A histidine on a strand of the target lies at the heart of this site, ringed by polar and nonpolar side chains of the starting nanobody. The target is a Gfo/Idh/MocA family protein from Tetragenococcus koreensis, possibly a single domain of it.

Target sequence: MRNYQWGIIGTGDIAHQFVSQFKNNQSSISGVAARNFEKTKAFAQEYSIPSAYETVEELLDNPEIDMVYVAVPNNIHHYYITKSLQKGKHVLCGMCQIF

Starting nanobody: QVQLQESGGGLVQPGGSLRLSCAASGSIFGSANVGWYRQPPGKQREWVATILSNGIIIYADSVKGRFAISRDNAKNTVYLQMNDLKPEDTAVYYCNALTISSLSWGQGTQVTVSS

All structures and changes in binding described here are predictions, not measurements. Numbering runs sequentially along each chain, without an antibody scheme, and swaps always refer to the binder.

That histidine, H90, accepts or donates hydrogen bonds with the binder's Y37 and N96 and rests against its L98, L103 and W105. To one side, CDR2 meets the target helix bearing I81 and L85. To the other, CDR3 reaches the target's F18 and N24.

## Variant 1: N33H and S101L

Together, N33H in CDR1 and S101L in CDR3 are expected to leave affinity about the same. The histidine trades a hydrogen bond to the target's V91 backbone for one to the C93 backbone, and touches L92. Position 101 still bonds to the target's N24 through its main chain, which needs no particular side chain.

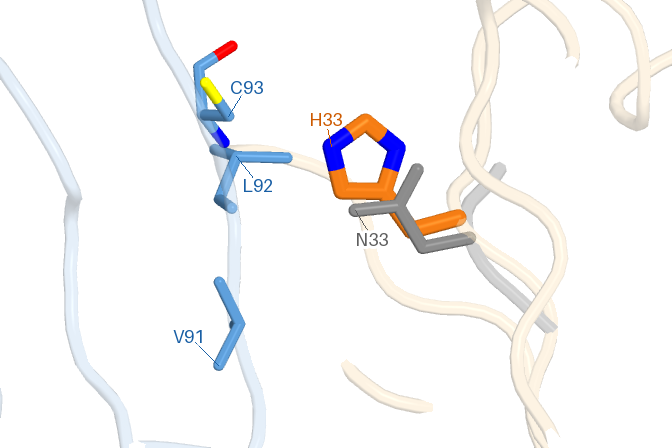
N33H beside the target's V91, L92 and C93, with the old side chain gray, the new one orange and target residues blue. In every panel, a dashed line is a polar contact in that particular model; the text goes by what most predictions agree on, which may be fewer bonds.

## Variant 2: N33Q and L52A

Little change is expected from pairing N33Q with L52A in CDR2. Glutamine keeps the bond to the target's V91 backbone and adds packing there, while alanine loses touch with the target's I81. These effects may cancel, or both may be small.

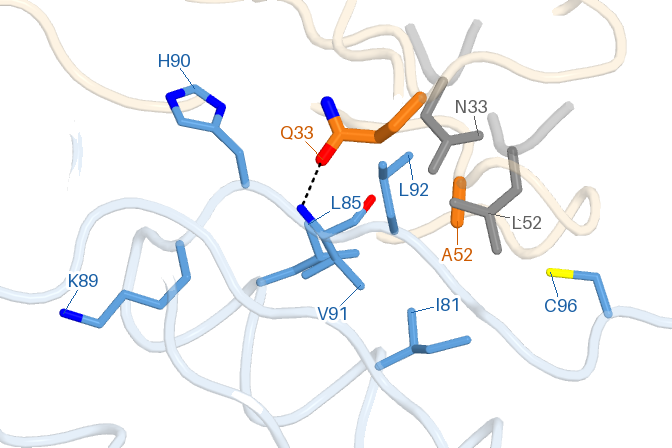
N33Q and L52A near the target's I81, L85 and V91.

## Variant 3: L52F and L103F

L52F and L103F are jointly expected to enhance affinity. F52 reaches the target's V91 as well as I81. In CDR3, F103 keeps the leucine's contacts with the target's Y4, M67 and H90 and adds a main-chain hydrogen bond to Q26. Broader rings may cover these patches better, though neither swap can be credited alone. Both are carried forward.

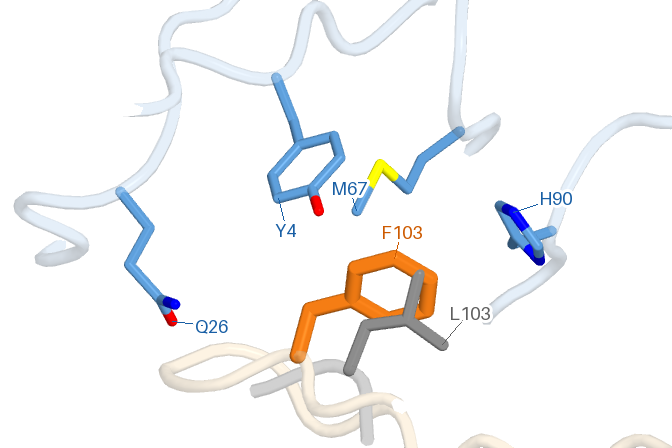
L103F among the target's Y4, Q26, M67 and H90.

## Variant 4: T99L and F103L

Combining T99L with F103L is expected to hurt relative to the best design so far. L99 finds no lasting partner, and L103 gives up the bond to the target's Q26. The binder's N96 also loses its bond to H90, and its L98 leaves the target's W6, suggesting that CDR3 sits less snugly.

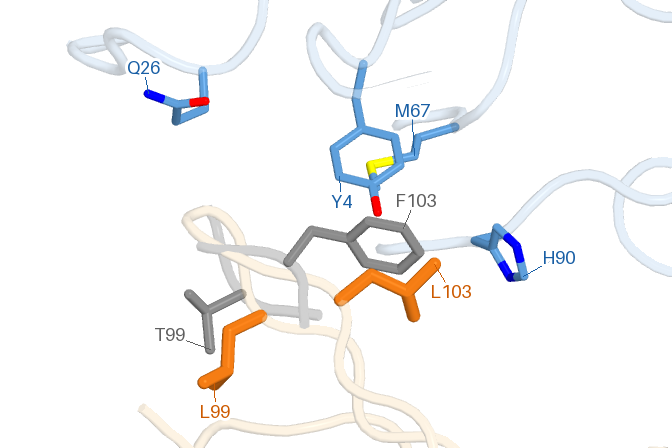
F103L and T99L with the target's Y4, Q26, M67 and H90.

## Variant 5: N33T and S101G

N33T with S101G is expected to reduce affinity. Threonine keeps the bond to the target's V91 backbone but drops the L92 contact, and the binder's I100 shifts from the target's Q21 to L92. Position 101 only grazes the target either way, so any cost of glycine might come from a more flexible loop.

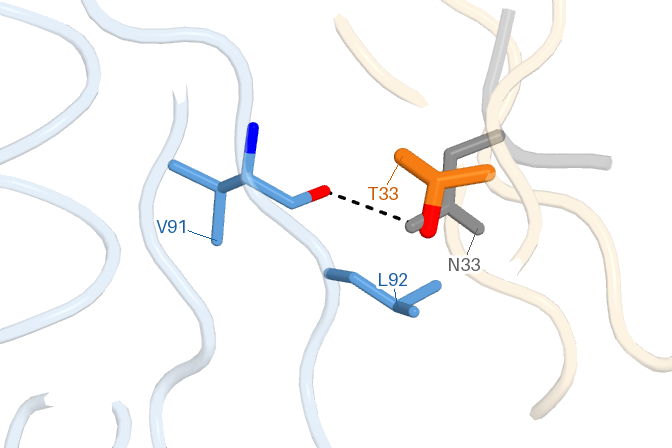
N33T next to the target's V91 and L92.

## Variant 6: L98F and S102M

The CDR3 swaps L98F and S102M are expected to hurt considerably. L98 nestles among the target's W6, M67, H90, V91 and L92, whereas phenylalanine retains only H90 and V91. M102 makes no lasting contact, and the binder's N33 loses its bond to V91. A rigid ring may fit poorly where the branched leucine sits.

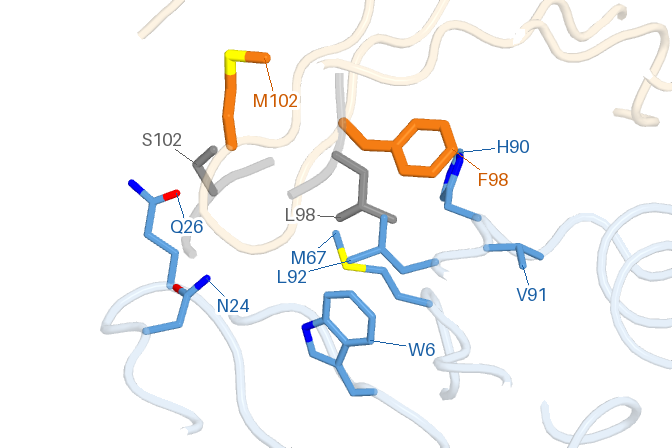
L98F and S102M near the target's W6, N24, M67 and H90.

## Variant 7: I100E

On its own, I100E is expected to reduce affinity. Isoleucine lies against the target's F18 and Q21 and bonds to N24 through its main chain. Glutamate loses all of this and touches L92 instead, probably because a charged group is ill suited to the greasy surface around F18.

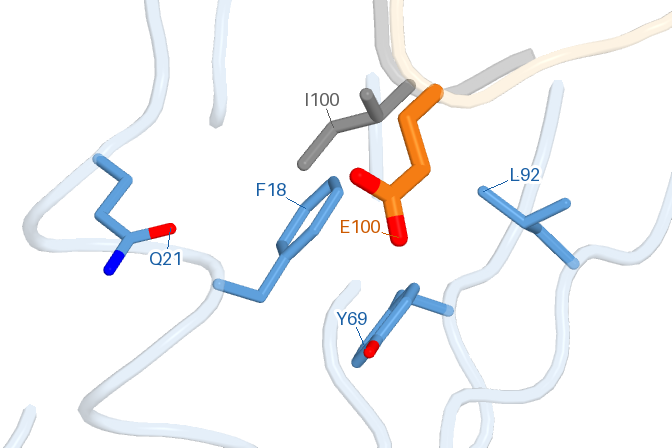
I100E with the target's F18, Q21, Y69 and L92.

## Variant 8: F52L and N54M

F52L plus N54M is expected to make little difference. Leucine keeps the target's I81 but not V91, and methionine lets go of the target's C96. These contacts seem dispensable here, which hints that F103 supplied more of the earlier predicted gain than F52.

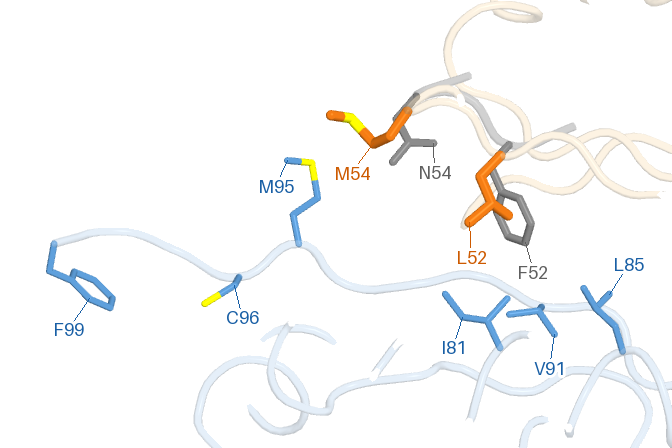
F52L and N54M near the target's I81, V91 and C96.

## Variant 9: N54S and F103L

Affinity is expected to fall with N54S and F103L. Serine stays against the target's C96 and adds a bond to its backbone, but L103 again lacks the Q26 bond, and the binder's L98 again leaves the target's W6. Both variants that restore L103 fare worse, pointing to the lost ring as the likely cause.

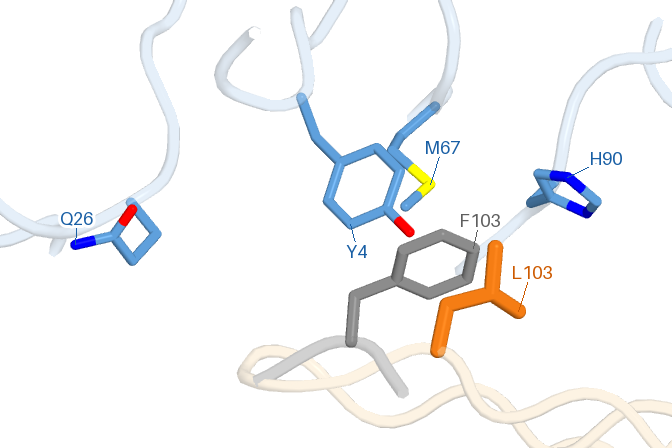
F103L beside the target's Y4, Q26, M67 and H90.

## Variant 10: N33Y and S53H

N33Y together with S53H is expected to reduce affinity sharply. Tyrosine spreads over the target's V91, L92 and C93 and bonds to the C93 backbone, while position 53 stays unengaged. However, the binder's F52, L98 and I100 lose the target's V91, M67 and Q21, respectively. The added bulk may push neighbouring loops aside.

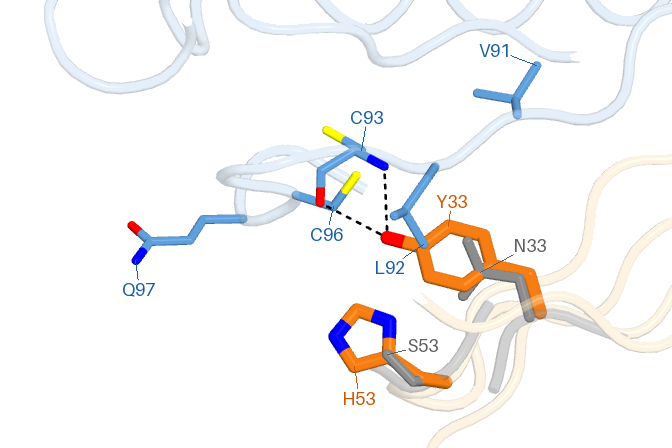
N33Y and S53H along the target's V91, L92, C93, C96 and Q97.

## Variant 11: F52Y and F103Q

A large loss of affinity is expected from F52Y with F103Q. The complex cannot be modelled reliably, so no new contacts can explain the result. Both swaps do bring polar groups to largely nonpolar patches, at the target's I81 and V91 and around its Y4 and M67.

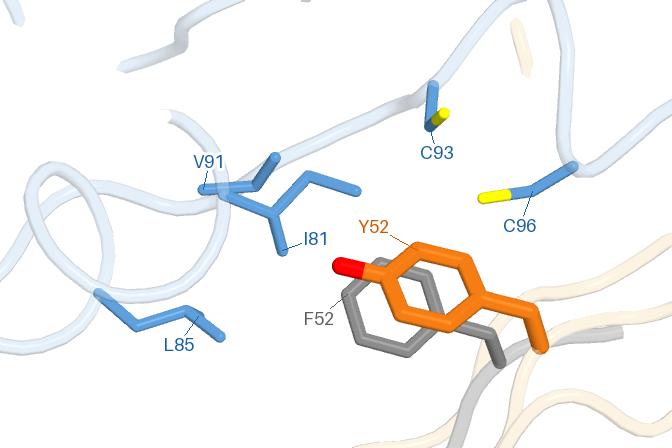
F52Y near the target's I81, L85, V91, C93 and C96.

## Variant 12: I58Y

The lone CDR2 swap I58Y is expected to enhance affinity greatly. In the best design so far, isoleucine touches only the target's L85. Tyrosine extends across H78, I81 and L85 and hydrogen-bonds to H78, while the binder's N33 gains a bond to the target's Q97. A broad ring with a polar tip seems well matched to this mixed helix face, and Y58 is kept.

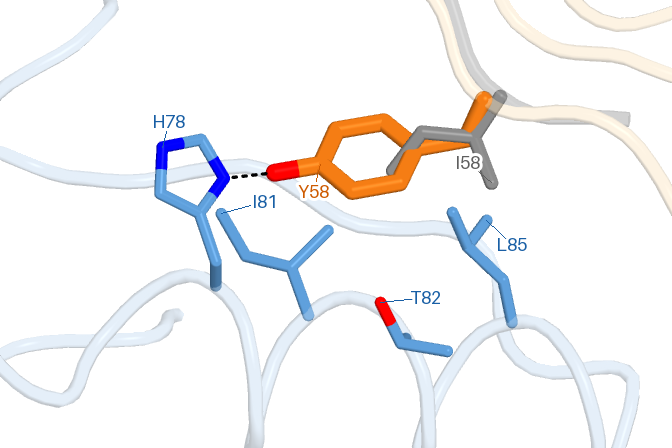
I58Y against the target's H78, I81, T82 and L85.

## Variant 13: Y58G

Y58G is expected to hurt badly. Without a side chain, position 58 loses the target's H78, I81 and L85. The binder's F52 picks up L85 but gives up the target's C96, and the bond from N33 to the target's Q97 disappears. This supports the tyrosine's role as an anchor.

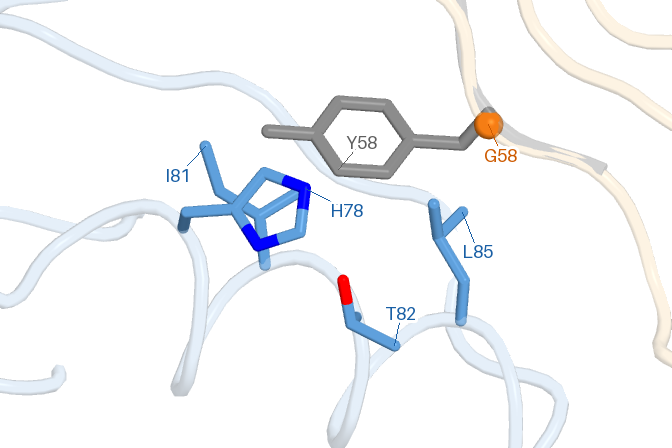
Y58G facing the target's H78, I81, T82 and L85.

## Variant 14: N33T and I56E

N33T paired with I56E is expected to help. Threonine keeps the bond to the target's V91 backbone and packs there, giving up L92 and Q97. In CDR2, where isoleucine only skims the target, glutamate lies against the target's H77 and hydrogen-bonds to it. Since N33T also appears in a poorer variant, this carboxylate–histidine pairing is the likelier source of the gain, though it is never tested alone. Both swaps are carried forward.

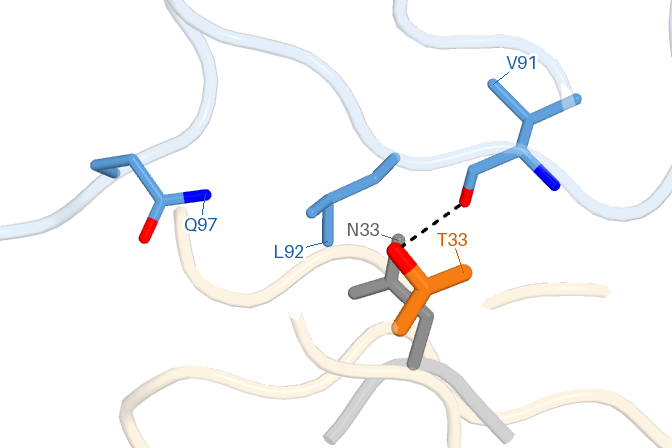
N33T beside the target's V91, L92 and Q97.

## Variant 15: I100P and S101E

With I100P and S101E, affinity is expected to hold roughly steady. Proline keeps the target's F18 and the main-chain bond to N24, exchanging Q21 and F22 for L92. E101 also bonds to N24 through its main chain. Unlike glutamate at position 100, proline preserves a nonpolar contact with F18, which may be why it is tolerated.

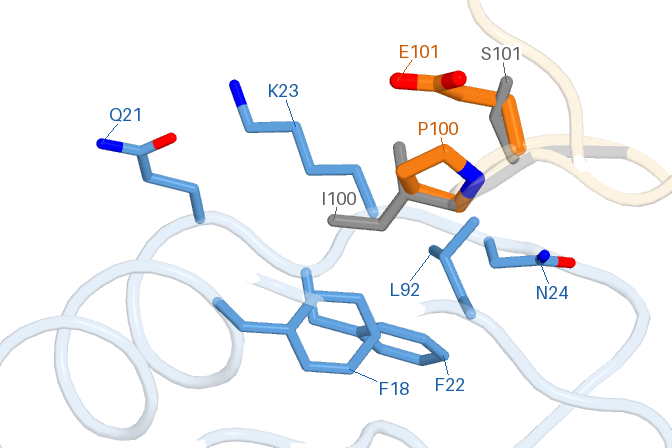
I100P and S101E near the target's F18, Q21, F22, N24 and L92.

## Variant 16: F52Q and F103H

F52Q and F103H together are expected to reduce affinity substantially. Glutamine abandons the target's I81, V91 and C93, keeping only C96. Histidine touches the same residues as F103, yet the binder's N96 loses its bond to the target's H90, and its N54 loses a backbone bond to C96. Polar replacements again appear unsuitable, although their separate costs are unknown.

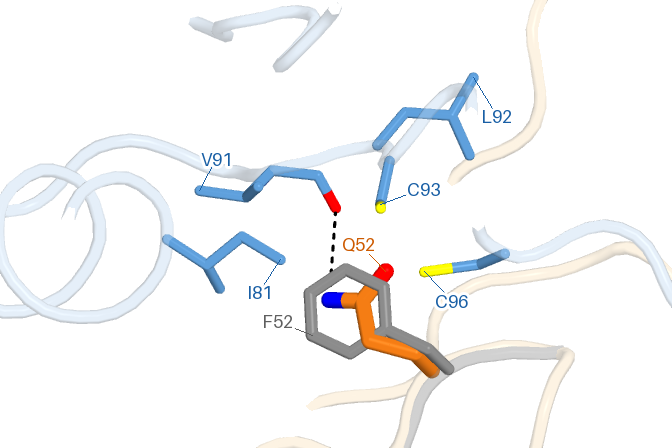
F52Q among the target's I81, V91, L92, C93 and C96.

## What the predictions favor

The best design overall is variant 14, which carries N33T, L52F, I56E, I58Y and L103F. Its interface is modelled with confidence, and its affinity is expected to be far higher than the starting nanobody's.

Final sequence: QVQLQESGGGLVQPGGSLRLSCAASGSIFGSATVGWYRQPPGKQREWVATIFSNGEIYYADSVKGRFAISRDNAKNTVYLQMNDLKPEDTAVYYCNALTISSFSWGQGTQVTVSS

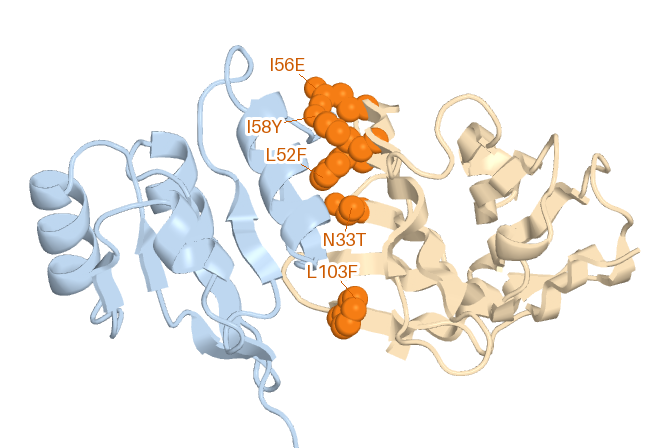
The final complex, with the target pale blue, the binder pale orange and side chains that differ from the start as orange spheres.

The predictions most clearly favor tyrosine at binder position 58, spread over the target's H78, I81 and L85. Its hydrogen bond to H78 is absent from the final model, so the ring's packing may matter more. Paired swaps also support phenylalanine at 103 against the target's Y4, M67 and H90, leucine at 98 beside W6, and glutamate at 56 facing H77. The binder's Y37, N96 and W105 stay around H90, but no swap tests them.

Positions 52 and 100 appear to prefer nonpolar side chains, with some freedom of shape, and position 33 accommodates modest polar ones that bond to the target's backbone. The predictions argue against stripping the side chain from 58 or placing glutamate at 100. More tentatively, they disfavor phenylalanine at 98, tyrosine at 33, and polar replacements for the rings at 52 and 103.